Interviewer: The target is urease subunit gamma from Staphylococcus aureus: MHFTQREQDKLMIVVAAEVARRRKARGLKLNHPEALALISDELLEGARDGKTVAELMSYGRQILNKEDVMDGVEHMITDIEIEATFPDGTKLITVHHPIV

The starting design is an 84-residue minibinder: SAEDAFARALAPVAHTLYVKFGLDANDIAEVLADRIGRSPEQSQRYREVLREEIRKGRGKDARAFGELLTAFQSALRRWRRRHQ

Structure prediction before any mutation:
Amino acid sequence: MHFTQREQDKLMIVVAAEVARRRKARGLKLNHPEALALISDELLEGARDGKTVAELMSYGRQILNKEDVMDGVEHMITDIEIEATFPDGTKLITVHHPIV
Amino acid sequence: SAEDAFARALAPVAHTLYVKFGLDANDIAEVLADRIGRSPEQSQRYREVLREEIRKGRGKDARAFGELLTAFQSALRRWRRRHQ
Repeated sequence: MHFTQREQDKLMIVVAAEVARRRKARGLKLNHPEALALISDELLEGARDGKTVAELMSYGRQILNKEDVMDGVEHMITDIEIEATFPDGTKLITVHHPIV
Repeated sequence: SAEDAFARALAPVAHTLYVKFGLDANDIAEVLADRIGRSPEQSQRYREVLREEIRKGRGKDARAFGELLTAFQSALRRWRRRHQ
């Protein structure tokens, strides 16, 4: 059994996002990789669900607030830039200052 | 060897999340076990094995990990399809 590096990266995002969702549901604060993974996974899933780039750029700022993350994490994530698959093709999503 | 293939596949990813990204080993094990287990008893057994191997960064029982990895890949594919 063997995962390529690309497959390992995708697996890390999926697992980290699910860990983050469970921690958030328990009222625990997220570290930097957890917050990044959660927002990124929400954007990727939204794209597959058919949300527009404009909708996702707005939605990406509504997923986590600074109370959801450990102190300083909101400043460590200045931009999220992710290439996502939409029903009509691959497009770039950029979310500026996603944690407010 | 099969043990080496298993260790290269699942354990490094989970170990990287634990060591480099600071995710909690129990949380990682719960997520993985819940995705591959088909009953509470099976999920509990998988959680126990995964938790230990995540901390060590290698497999203790190659057959058990081979079964876990196969089930995990299937569950992950089903999970990703469901979230389309």

What does the site look like?

Designer: It is mostly helical. Binder helix 1 and the following loop cover the target's hydrophobic L11, M12, V15, A16 and V19, while helix 2 meets its charged E18, R22, R23 and R26. All structures and outcomes here are computed, with no measurements behind them.

Interviewer: Will the target be bound less tightly after T16V/Q84W in the binder?

Designer: No, equally tightly, by prediction. T16 rests against target M12 and Q84 grazes target R48, whereas neither replacement holds a steady contact. The binder shifts, gaining contacts with target V15 and R22 while losing others, which may even out. The starting design remains the running best.

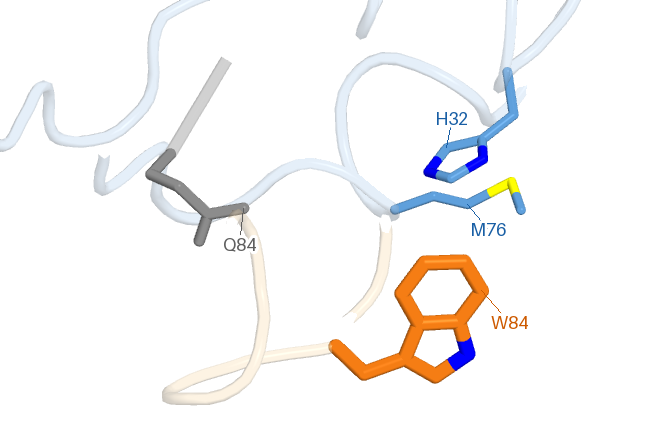
Q84W near target H32 and M76, with the old binder overlaid on the new pose, the old side chain gray, the new one orange and target residues blue. Here and below, any dashes link polar atoms that lie close in one sampled model; a bond that most other predictions lack is treated as absent in the text.

Interviewer: Does E3I confer improved recognition of the target?

Designer: No, predicted recognition is unaffected, and the change is not kept. Neither glutamate nor isoleucine at this helix 1 position engages the target steadily, so the added hydrophobic surface probably has nothing to cover.

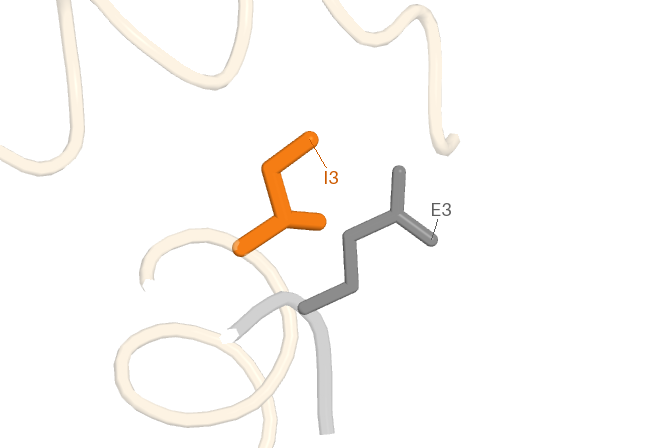
E3I, with no target residue close enough to draw.

Interviewer: Compare the F21T variant with the running best: which binds more tightly?

Designer: The running best is predicted to. Binder F21, at the end of helix 1, lies against target P33 and makes a backbone hydrogen bond to target N31. With threonine, the binder cannot be placed reliably. A small polar side chain presumably cannot replace the ring's packing, so F21 stays.

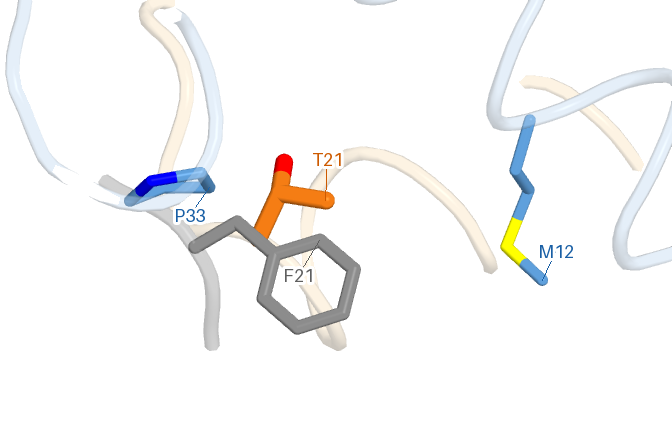
F21T beside target M12 and P33.

Interviewer: Is the effect of A5S/R35M/G57A/F65L on affinity positive, negative, or null?

Designer: Positive, as computed, and this becomes the running best. On helix 2, R35M trades a salt bridge with target E18 for packing against target V15, and the pose shifts. A5S gives up a glancing touch on target M1, while binder positions 57 and 65 have no steady contact before or after. Methionine may suit the edge of the hydrophobic patch, but no single change can take the credit.

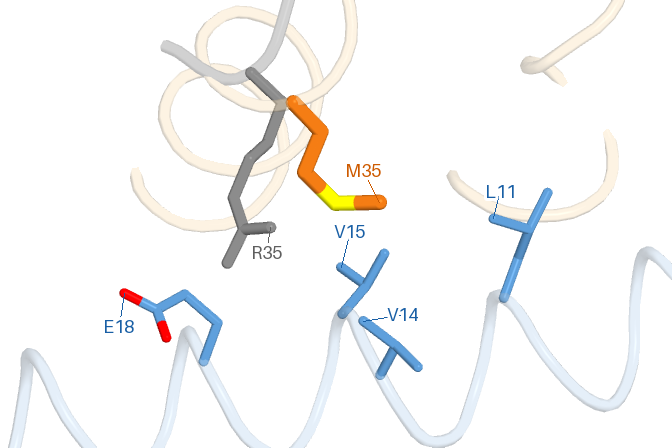
R35M among target L11, V14, V15 and E18.

Interviewer: Before I put P12N on the order sheet, does it hurt binding?

Designer: No, it is predicted to help greatly, and it is carried forward. The proline has no steady contact and the asparagine only brushes target Q8, which hardly explains so large a gain. Proline lacks the backbone NH that a helix uses for hydrogen bonding, so replacing it may let helix 1 sit better. The pose does shift, and binder D27 gains packing against target R23.

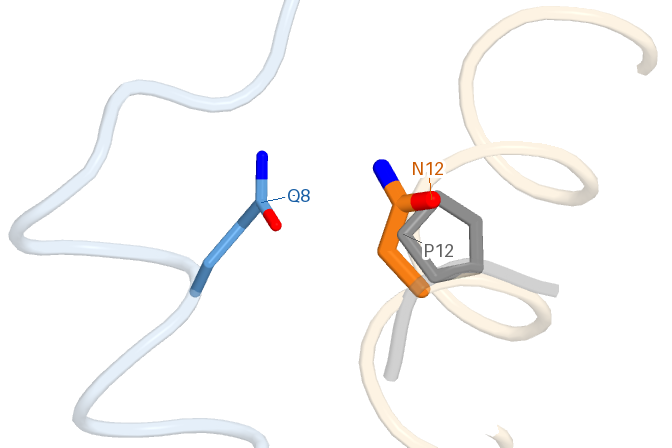
P12N next to target Q8.

Interviewer: Compared with the running best, does the L10D version have improved binding?

Designer: No, predicted binding declines sharply. Binder L10 in helix 1 nestles against target L11, and with aspartate no dependable pose emerges. Burying a charge against a hydrophobic surface is costly, which is the likely reason. Leucine stays.

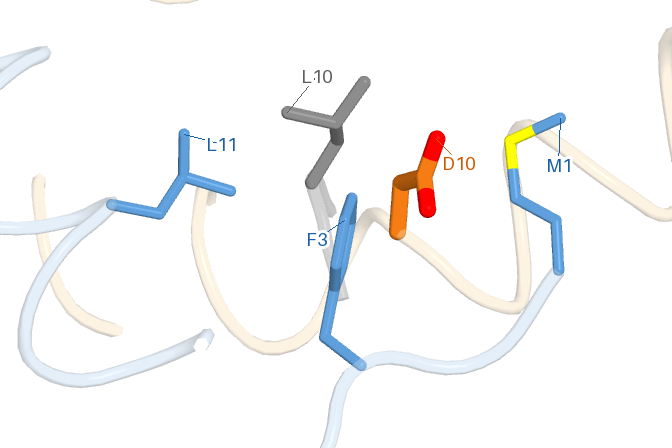
L10D with target M1, F3 and L11.

Interviewer: Will the target be bound less tightly after W79Y?

Designer: No, about as tightly in the model. In the running best, this helix 4 tryptophan has no lasting contact, and tyrosine finds none either. Binder N12 gains a hydrogen bond to target Q8 without evident benefit, and the change is set aside.

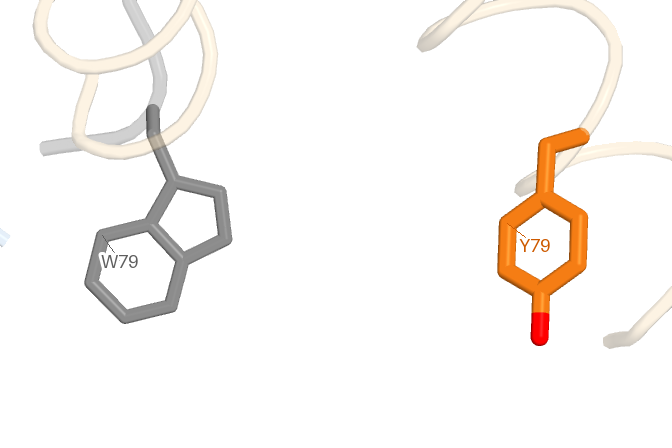
W79Y, with the old binder overlaid on the new pose and no target residue near enough to draw.

Interviewer: Does S5L/L69N/F72Y/W79D confer improved recognition?

Designer: No, computed recognition is about the same, so the running best stands. S5L loses a hydrogen bond to the backbone of target M1. Meanwhile, previously idle helix 4 positions engage: N69 meets target L36, Y72 lies against target I13, L36, A37 and S40, and D79 forms salt bridges with target R6 and K10. A longer list of contacts need not mean a better design.

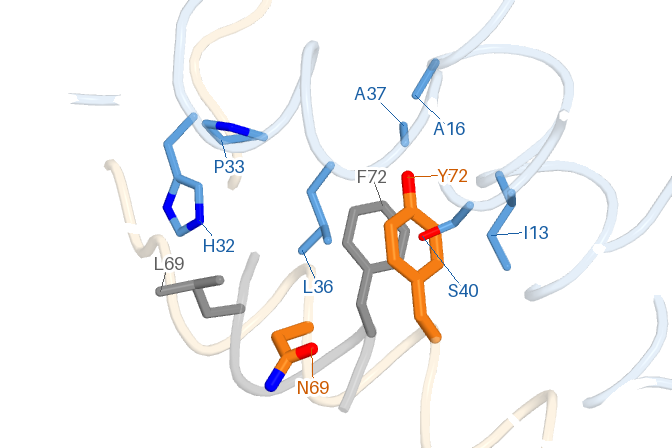
F72Y and L69N with target I13, L36, A37, S40 and their neighbors.

Interviewer: Which binds more tightly, the W79H variant or the running best?

Designer: Neither; their predictions look equivalent. Histidine, like tryptophan, makes no steady contact here, which fits the tolerance of this position so far. Binder S5 picks up contacts with target H2, but W79 is retained.

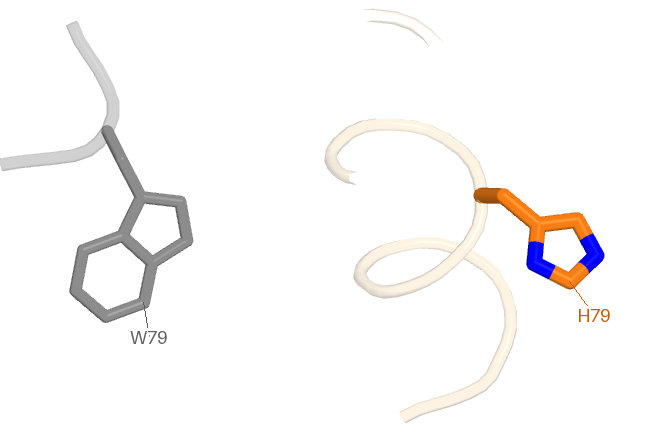
W79H, with the old binder superimposed on the new pose and no target residue within drawing range.

Interviewer: Is the effect of N26G/R38E on affinity positive, negative, or null?

Designer: Positive in the prediction, making this the new running best. Binder position 26 in helix 2 and position 38 in the following loop make no steady target contact before or after. Binder Q84 gains a backbone hydrogen bond to target R48, but the contacts do not clearly explain the improvement or show which change matters.

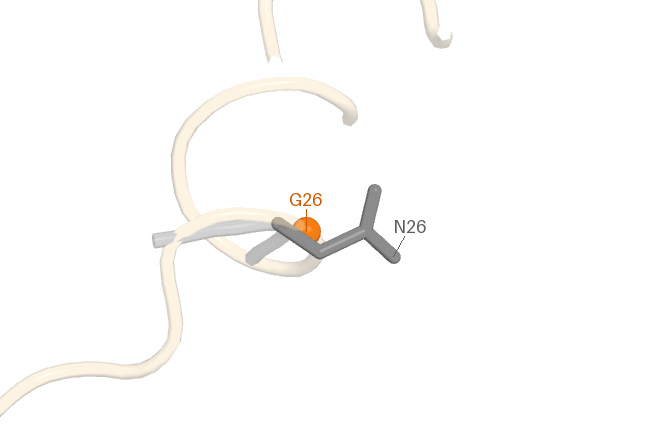
N26G, with no target residue near enough to show.

Interviewer: Before I order V31S, tell me: does it hurt binding?

Designer: Yes, predicted binding suffers badly. From helix 2, V31 fits against target E18, V19 and R22, whereas serine keeps only E18. Valine probably covers both the target's V19 and the nonpolar stems of its charged neighbors, a job for which serine is too small and polar. Valine stays.

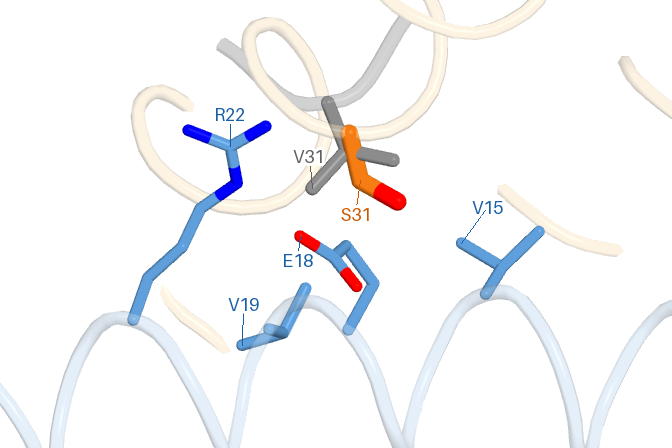
V31S facing target V15, E18, V19 and R22.

Interviewer: Against the running best, does the G59P version bind better?

Designer: No, modelled binding declines, and glycine is kept. Neither residue in this binder loop holds a target contact, so the interface offers no explanation. Proline restricts the backbone far more than glycine does and may strain the turn between helices 3 and 4.

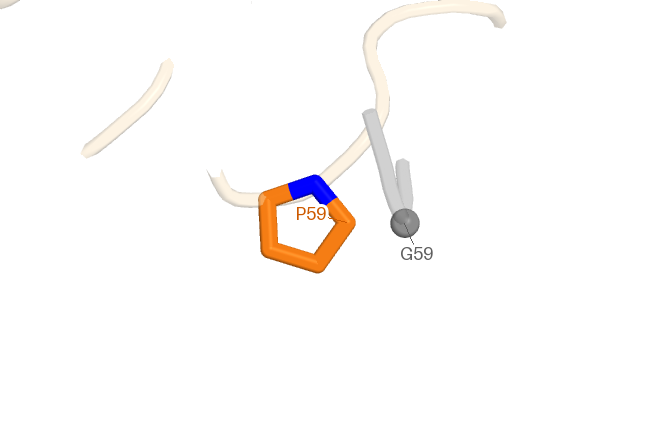
G59P, with the old binder overlaid on the new pose and no target residue close enough to show.

Interviewer: Will the target be bound less tightly after F6L/A9M/V31Q/D34Q?

Designer: Yes, far less tightly, by prediction, so none of these is kept. In helix 1, F6L loses contact with target L11 while A9M gains it. In helix 2, V31Q loses target V19, though it reaches target V15 and hydrogen-bonds to R22. D34Q reduces a salt bridge with target R22 to a hydrogen bond, and binder E30 loses its bridge to that arginine too. The lost V19 packing echoes V31S and makes position 31 a suspect, but the changes are not separated.

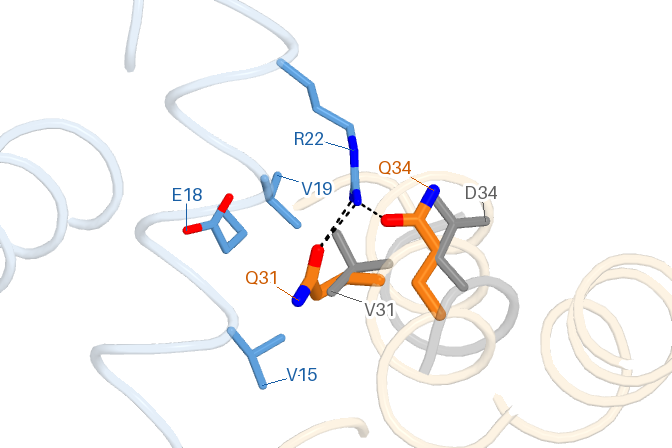
V31Q and D34Q opposite target V15, E18, V19 and R22.

Interviewer: Does T16V on its own improve recognition?

Designer: No, predicted recognition worsens, and threonine stays. Both side chains touch target M12 from helix 1, but binder F6, W79 and Q84 lose their contacts with target L11, V14 and R48, respectively, despite gains elsewhere. T16V was neutral alongside Q84W in the starting design, so its cost may depend on the surrounding sequence and pose.

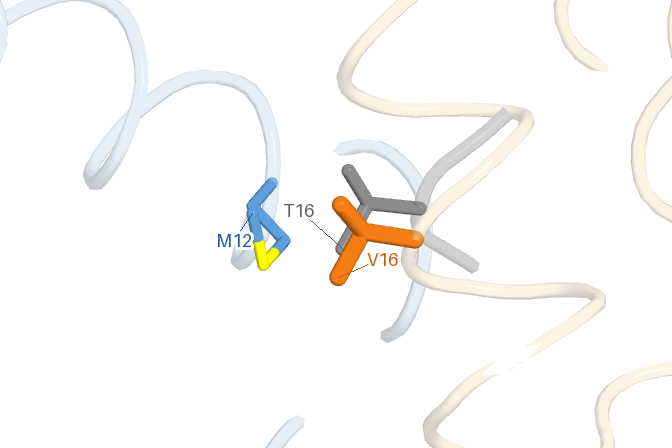
T16V against target M12.

Interviewer: Compare F6W/D34Y with the running best: which binds more tightly?

Designer: Neither, as modelled, so the running best is unchanged. Tryptophan preserves F6's packing against target F3 and L11 and adds target M1. Tyrosine only skims target R22, which loses its salt bridges with binder D34 and E30. Either those bridges are dispensable or the larger ring at position 6 makes up for them.

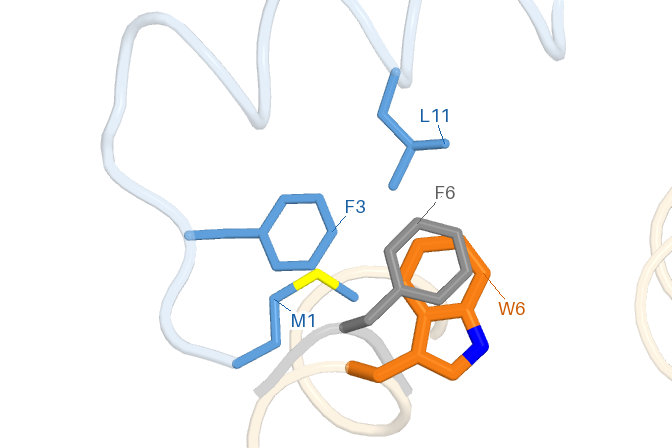
F6W with target M1, F3 and L11.

Interviewer: Is the effect of D27Q on affinity positive, negative, or null?

Designer: Negative, as computed. D27 in helix 2 forms salt bridges with target R23 and R26 and lies against target V19 and R23. Glutamine retains only R23, through packing and a hydrogen bond. Binder E30 picks up a bridge to target R26, apparently without making up the loss. This spot seems to prefer a negative charge, and aspartate stays.

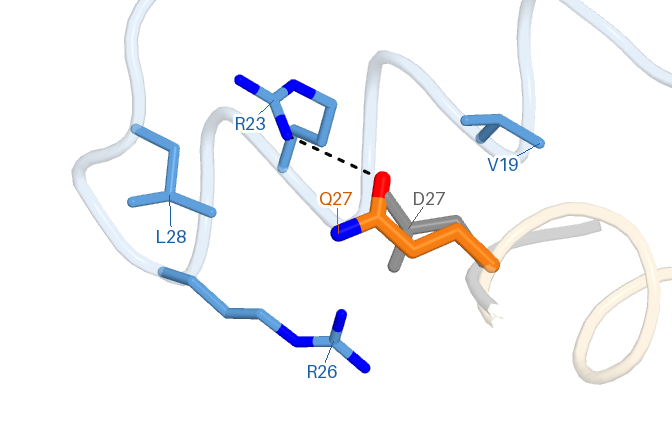
D27Q near target V19, R23, R26 and L28.

Interviewer: Which design is best overall?

Designer: The one carrying A5S/P12N/N26G/R35M/R38E/G57A/F65L: SAEDSFARALANVAHTLYVKFGLDAGDIAEVLADMIGESPEQSQRYREVLREEIRKARGKDARALGELLTAFQSALRRWRRRHQ

It is predicted to bind far better than the starting design, and its interface is modelled with confidence.

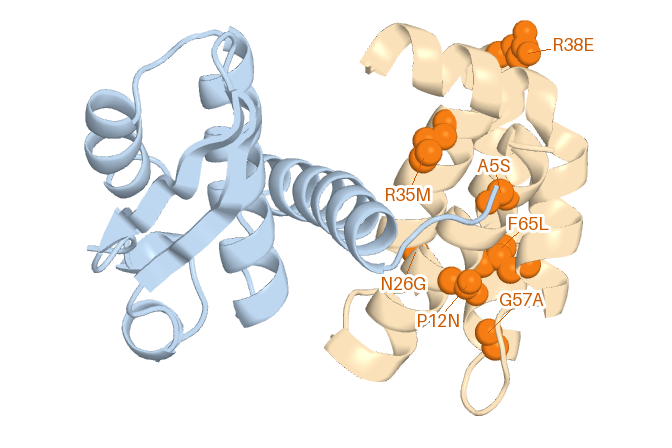
The whole final complex, with the target pale blue, the binder pale orange and side chains that differ from the start as orange spheres.

Interviewer: What does this target want from a binder?

Designer: The predictions favor hydrophobic packing bordered by acidic side chains. On helix 1, binder F6, A9, L10, V13 and L17 cover the patch formed by target F3, L11, M12 and V15. T16 sits on target M12, the aromatic F21 reaches target P33, and loop residue L23 covers target A16 and V19. On helix 2, they favor a compact nonpolar V31 against target V19 and an acidic D27 facing target R23 and R26. Binder E30 and D34 pair with target R22, though the need for those bridges is less clear, and position 79 tolerates varied side chains.

They disfavor a negative charge at binder position 10, a small polar residue at 21, polar residues at 31 and a neutral amide at 27. They also argue against proline at 12 or 59, even though neither position is a steady part of the final interface.